The target is a bacterial response regulatory domain-containing protein.

Target sequence: MLSGGPVSQNLLIVDDESTLCWVLGQFFSGAGYRVDSAQALDEALGLMTTGRYDLVISDLRLSGTQSEEGLVLADFVRRFTPDTRVVLLTAFASPELTARARELGVDLVLPKPQPLPSLAQHVSQLLAAR

Starting minibinder sequence: GLSKKVEKILKKYLPIEEKYINILLDILDKIDDDEPIREVLRLLYFFAGDQEMSEEEKKEVNKRNEEFAKEIIEAIKEERNQ

Backbone model:
């Protein structure tokens, strides 16, 4: 396309840990993305209904040790904003969780903590795909 | 420059590309107190690649992580107390 300055890609980071949201926000903003963050499911859903995101990085659990709000968010994305890519971070990965996440349209399930260079590469690769 | 000592410590402990070093320096420069710095460094170290280590490597990594935090915090305090 001959028109055009660069188009920043929009990321949403969803995690109940405010320091992690801040660190990832600073990191990806420094890498050239436009970044918003949310610390709860309802906040994330609100941002997604009023804004546009190219990729969401979400924790599986946002409100306690037995919650799965990251999967609820993934299901919302697939039903209402299907062009948005979804990365799920989790302290536990299991074959059952991974299968459920993929059925809900999660593009990538990664262990938490995740190396920042690896996370950045995954984000870049997912966004470069059509 | 202002952060050259901190930059050298980051490069010593994190096998991370040069383009990310400047982002990390900016992050650390925004934090005033030791405990938030320790939390950020813990997050940076885990994101730098703990997941593919043997038990012997994990023990060595924990030792280096403690050295990392001590060196960074001391360097930042020296730069800020000048």
């Amino acid at each position: 396309m001959l028109s055009g300055g660069p188009v920043s890609q929009n990321l949403l980071i969803v995690d109940d840990e405010s320091t992690l949201c801040w660190v990832l926000g600073q990191f990806f903003s420094g890498a050239g993305y436009r970044v918003d963050s949310a610390q709860a499911l309802d906040e994330a859903l609100g941002l997604m209904t009023t804004g546009r995101y190219d990729l969401v990085i979400s924790d599986l659990r946002l409100s306690g040790t037995q919650s799965e709000e990251g999967l609820v968010l993934a299901d919302f994305v697939r039903r209402f904003t299907p062009d948005t890519r979804v990365v799920l971070l989790t302290a536990f990965a299991s074959p059952e969780l991974t299968a459920r996440a993929r059925e809900l349209g999660v593009d990538l399930v990664l262990p938490k903590p995740q190396p920042l260079p690896s996370l950045a590469q995954h984000v870049s690769q997912l966004l470069a795909a059509r | 420059g202002l952060s050259k000592k901190v930059e050298k410590i980051l490069k010593k402990y994190l096998p991370i590309e040069e383009k990310y070093i400047n982002i990390l320096l900016d992050i650390l420069d925004k934090i005033d107190d030791d405990e938030p710095i320790r939390e950020v460094l813990r997050l940076l170290y885990f994101f730098a690649g703990d997941q593919e280590m043997s038990e012997e490597e994990k023990k060595e990594v924990n030792k280096r992580n403690e050295e990392f935090a001590k060196e960074i915090i001391e360097a930042i305090k020296e730069e800020r107390n000048q």

All structures and outcomes described here are computed predictions, and none has been measured experimentally.

The first mutant changes V to Y at position 40 and A to R at position 48 of the binder, and predicted binding moves downward from the starting design. V40, in helix 3, only grazes target T19 and V23, while the loop residue A48 has no steady partner. With both replaced, the binder cannot be placed reliably on the target. Either larger side chain might be hard to accommodate, but their effects cannot be separated. The starting design is retained.

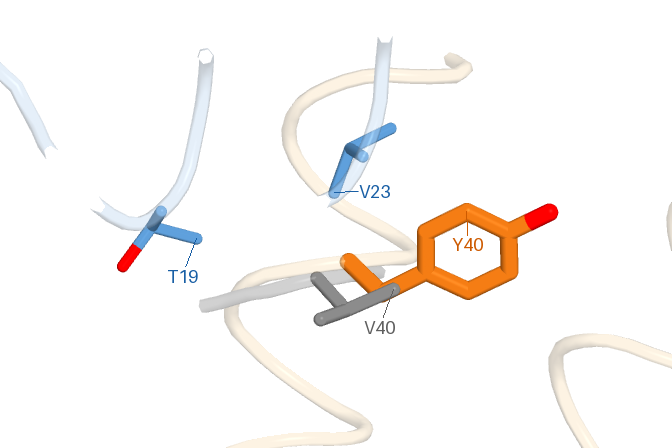
V to Y at binder position 40, with the old side chain in gray, the new one in orange, and target T19 and V23 in blue. The close-ups each come from a single predicted structure, whose polar contacts are dashed; the discussion ignores those that don't recur across predictions.

The mutant with F to P at position 47 is predicted to bind more avidly than the best design so far. This loop position gives up its contact with target L116, and the binder shifts. Binder L43 now lies against L116 and forms a backbone-to-backbone hydrogen bond with it. That pairing may outweigh the accompanying losses: the salt bridge from binder R42 to target E17, and the packing of binder I27 and L43 against target W22 and T19, respectively. The edit is carried forward.

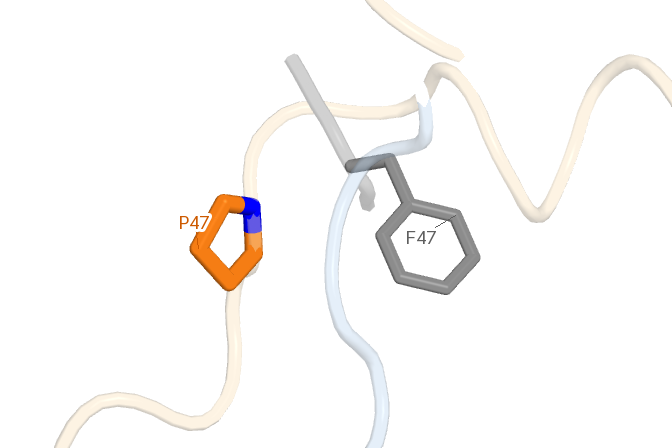
F to P at binder position 47, with the old binder laid onto the new pose.

Carrying I to F at position 27, the binder is expected to be far weaker than the best design so far. The isoleucine, in helix 2, rests against target Q26 and F27, whereas the mutant has no dependable bound arrangement. A rigid aromatic ring is plausibly too large for the space between the two helices. I27 stays.

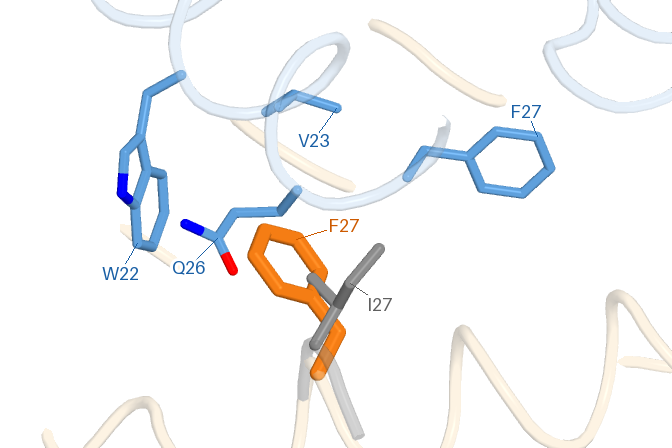
I to F at binder position 27, beside target W22, V23, Q26 and F27.

Changing L to F at position 44 is predicted to enhance binding greatly. The leucine in helix 3 only brushes target L116 and P117, but phenylalanine sits against both and also reaches target F27. Binder Y20 gains contact with P117, while binder L24 and E39 lose target F27 and T19, respectively. The ring appears to fill a hydrophobic space that leucine leaves partly empty, and this mutant becomes the best design so far.

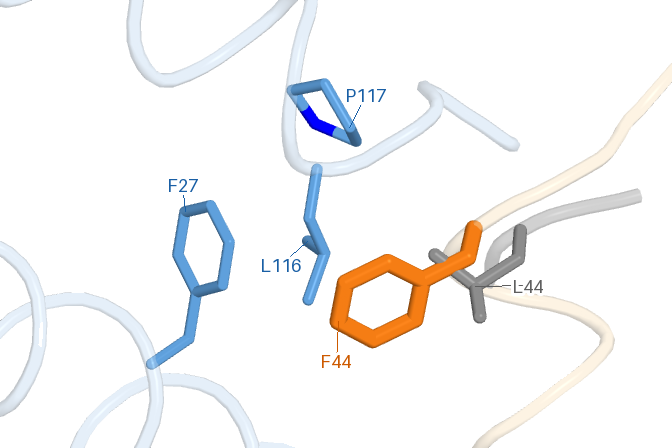
L to F at binder position 44, with target F27, L116 and P117.

Set against the best design so far, the mutant with I to M at position 16 is judged worse in predicted binding. Both side chains reach from a binder loop to target P117, so the contacts do not explain the difference. Methionine is more flexible and may cost more to hold in place. The edit is dropped.

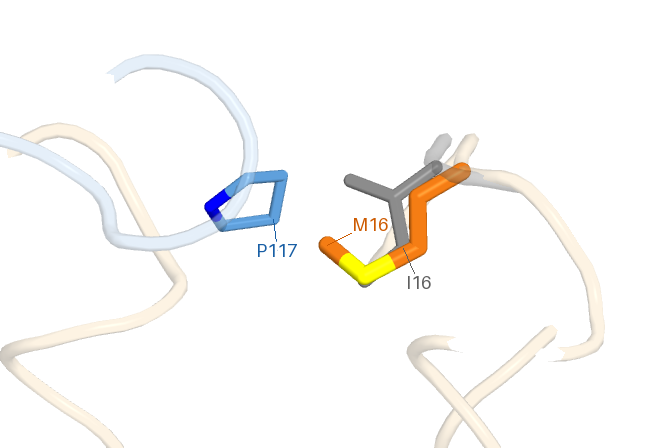
I to M at binder position 16, next to target P117.

The edit of L to P at position 43 is classed as sharply lowering predicted affinity. L43 meets target L20, V23 and L116 and supplies the backbone hydrogen bond to L116; with proline, no convincing complex emerges. Proline has less reach and restricts the backbone, so it could disturb the packing, the hydrogen bond and helix 3 together. Leucine is kept.

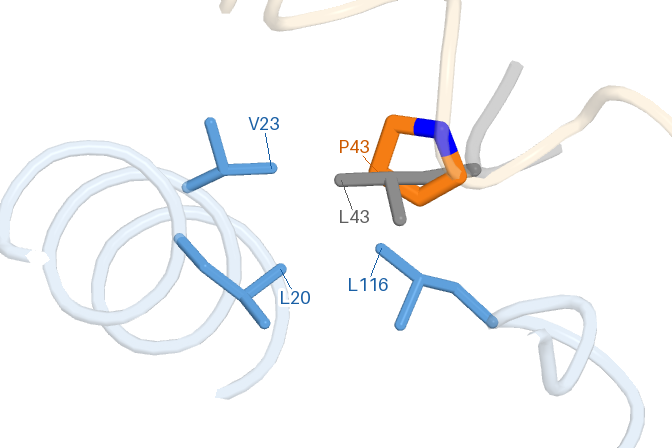
L to P at binder position 43, with target L20, V23 and L116.

With P to M at position 36 and D to Y at position 50, the direction of predicted binding is upward. P36, in helix 3, makes no lasting contact, whereas methionine reaches target T19 and W22. Loop position 50 has no steady partner before or after. Added packing against the tryptophan is an attractive explanation, although this mutant alone cannot divide the credit. Both edits are carried forward.

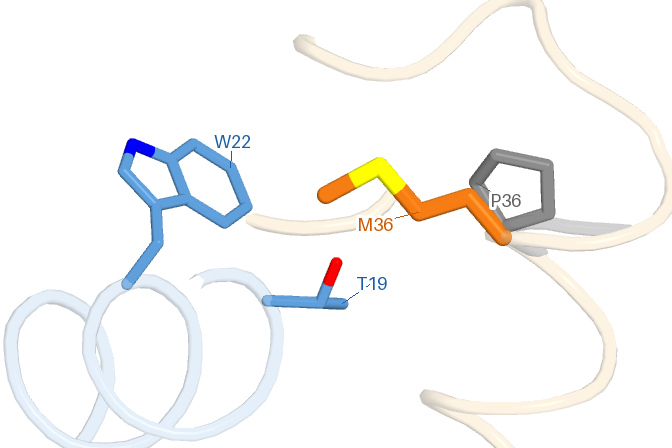
P to M at binder position 36, beside target T19 and W22.

The mutant with Y to D at position 50 is predicted to bind about as well as the best design so far. Neither residue engages the target steadily. Elsewhere, binder P47 gains target P113, while binder M36 and V40 lose target T19 and V23, respectively. Because this reversal leaves the methionine in place, it points to M36 as the source of the preceding gain. The design retains Y50.

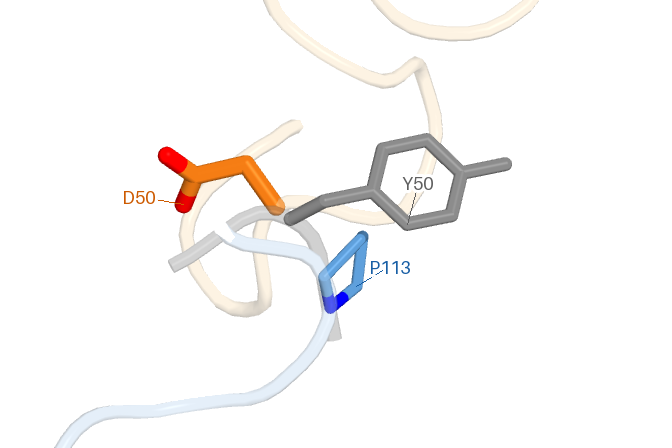
Y to D at binder position 50, with target P113.

With F to L at position 44, the binder is expected to be weaker than the best design so far. Leucine holds on to target L116 but loses target F27 and P117. Binder L24 regains its contact with F27, apparently without making up the loss. This reversal supports the value of the larger ring, and F44 remains.

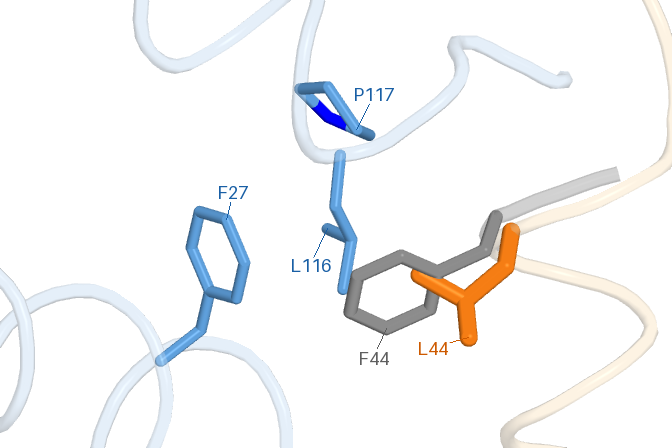
F to L at binder position 44, with target F27, L116 and P117.

For N to F at position 65, the prediction is enhanced binding. The position lies in helix 4 and has no persistent target contact with either side chain, so the contacts offer no explanation. An effect on the binder's own fold is possible but unestablished. F65 joins the best design so far.

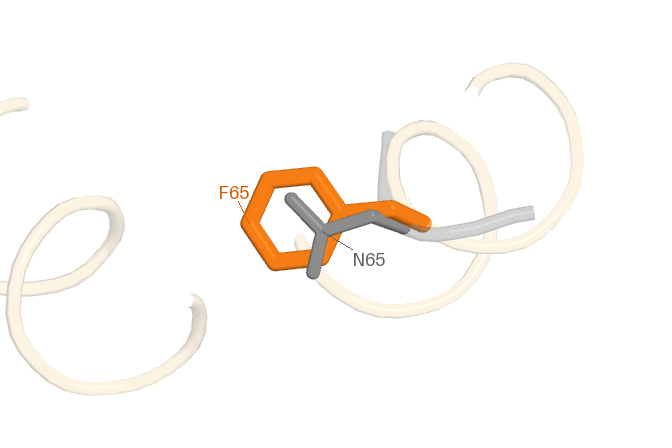
N to F at binder position 65.

Compared with the best design so far, the mutant with I to V at position 16 is judged equivalent in predicted binding. Valine preserves the contact with target P117 despite being smaller. Since methionine fares worse here, the position may prefer a compact side chain that branches near the backbone, as both isoleucine and valine do. I16 is retained.

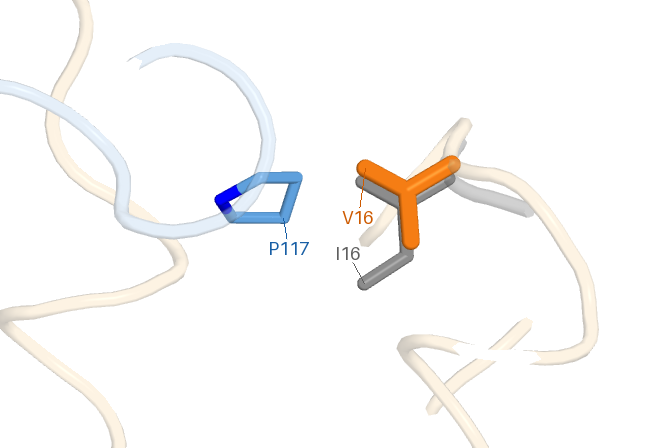
I to V at binder position 16, next to target P117.

The combination of I to F at position 31 and F to N at position 46 is expected to lower affinity substantially. Both positions lie in loops. Binder F31 adds target T19 and V23 to the existing W22 contact, and N46 still meets target P113. However, binder I27 trades W22 for V23, binder M36 loses W22, and binder K30 loses its hydrogen bond to target Q26. The new ring may displace its neighbours, or polar asparagine may cover P113 poorly. Neither edit can be blamed alone, and neither is kept.

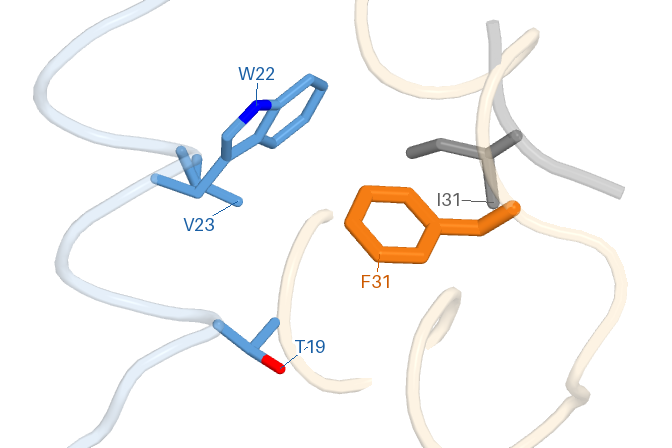
I to F at binder position 31, with target T19, W22 and V23.

After I to Y at position 23 and A to H at position 48, predicted binding moves steeply downward. In helix 2, tyrosine meets the same target residues as isoleucine: F27, G30 and A31. At position 48, the glancing contacts with target Q114 and P115 persist, while one with P111 replaces that with P113. These small differences hardly explain so large a decline, though added bulk or polarity at either site could contribute. Both edits are discarded.

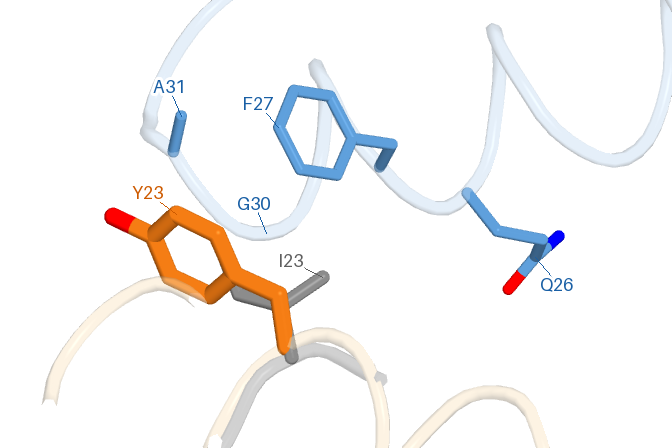
I to Y at binder position 23, beside target Q26, F27, G30 and A31.

The mutant with D to E at position 32 is expected to bind about as avidly as the best design so far. This loop residue has no steady contact with the target in either form. Lengthening it while preserving its negative charge presumably changes little, and D32 stays.

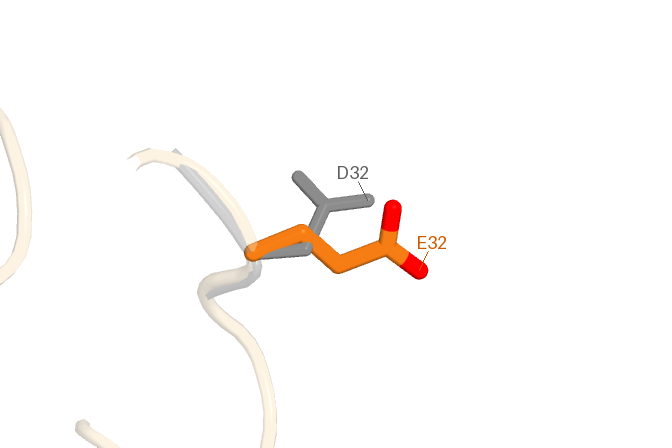
D to E at binder position 32.

Carrying E to I at position 17 and F to P at position 44, the binder is predicted to be much weaker than the best design so far. The loop residue E17 has no regular target partner, whereas F44 bridges target F27, L116 and P117. The mutant yields no trustworthy placement. Removing the ring and putting proline into helix 3 is a plausible cause, given the other results at position 44, but a contribution from I17 cannot be excluded. The pair is rejected.

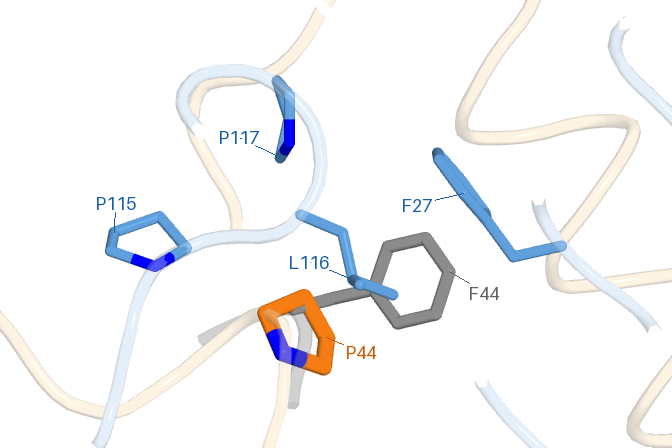
F to P at binder position 44, with target F27, P115, L116 and P117.

Changing L to T at position 43 is predicted to leave binding essentially unaltered. Threonine loses target L20 but keeps V23, L116 and the backbone hydrogen bond. Binder K30 and V40 also cease to lean on target W22 and V23, respectively. Taken with the proline mutant, this suggests that backbone geometry matters more here than the full reach of leucine. The design keeps L43.

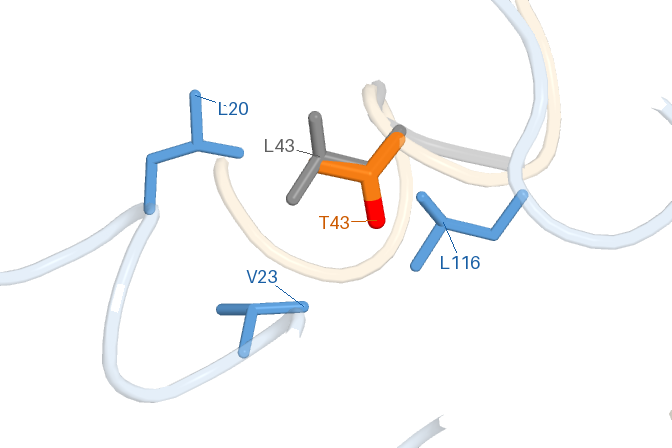
L to T at binder position 43, with target L20, V23 and L116.

Assessed against the best design so far, the mutant with A to Y at position 48 has worse predicted binding. Alanine only skims target P113, Q114 and P115, whereas tyrosine presses against target P111 and Q114. Closer contact thus brings no benefit, perhaps because fitting a large ring strains the adjoining loops. Alanine is retained.

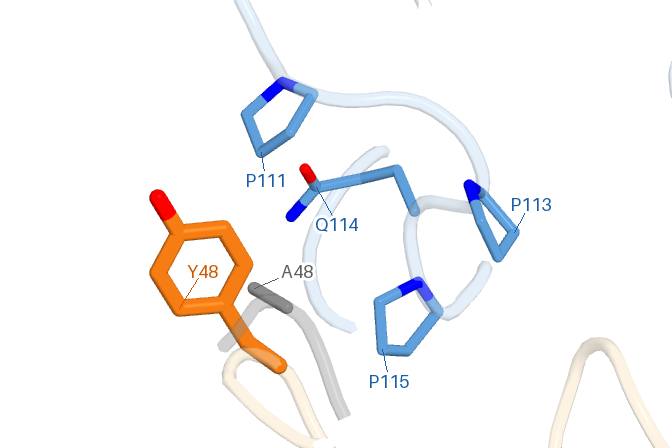
A to Y at binder position 48, beside target P111, P113, Q114 and P115.

The best design overall combines P to M at position 36, L to F at position 44, F to P at position 47, D to Y at position 50 and N to F at position 65. It is predicted to bind far better than the starting design, and its interface is modelled with confidence.

Final sequence: GLSKKVEKILKKYLPIEEKYINILLDILDKIDDDEMIREVLRLFYFPAGYQEMSEEEKKEVNKRFEEFAKEIIEAIKEERNQ

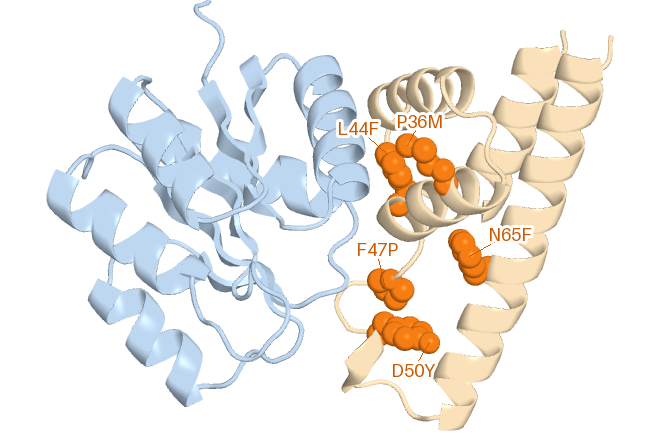
The whole final complex, with the target in pale blue, the binder in pale orange and the side chains that differ from the start as orange spheres.

Against this target, the predictions favor a largely hydrophobic binder face with closely matched side-chain sizes. Binder position 44 is best served by phenylalanine, which spans target F27, L116 and P117. Position 43 accepts leucine or threonine, both preserving the backbone hydrogen bond to target L116 that appears with proline at position 47. Methionine at position 36 adds packing against target W22, and a compact branched residue at position 16 suits target P117. Binder Y20, I23, I27, I31, V40 and F46 complete the packing, with K30 hydrogen bonding to target Q26. Away from the interface, binder F65 is favored for unclear reasons, while positions 32 and 50 tolerate the alternatives tried.

The predictions disfavor proline at binder position 43, a return to leucine at 44, methionine at 16, phenylalanine at 27 and tyrosine at 48. Aromatic residues at 23, 31 and 40, proline at 44 and asparagine at 46 also warrant caution, although each is tested only alongside another edit. At the interface, extra bulk appears most useful where it reaches a hydrophobic patch that the binder does not yet cover well.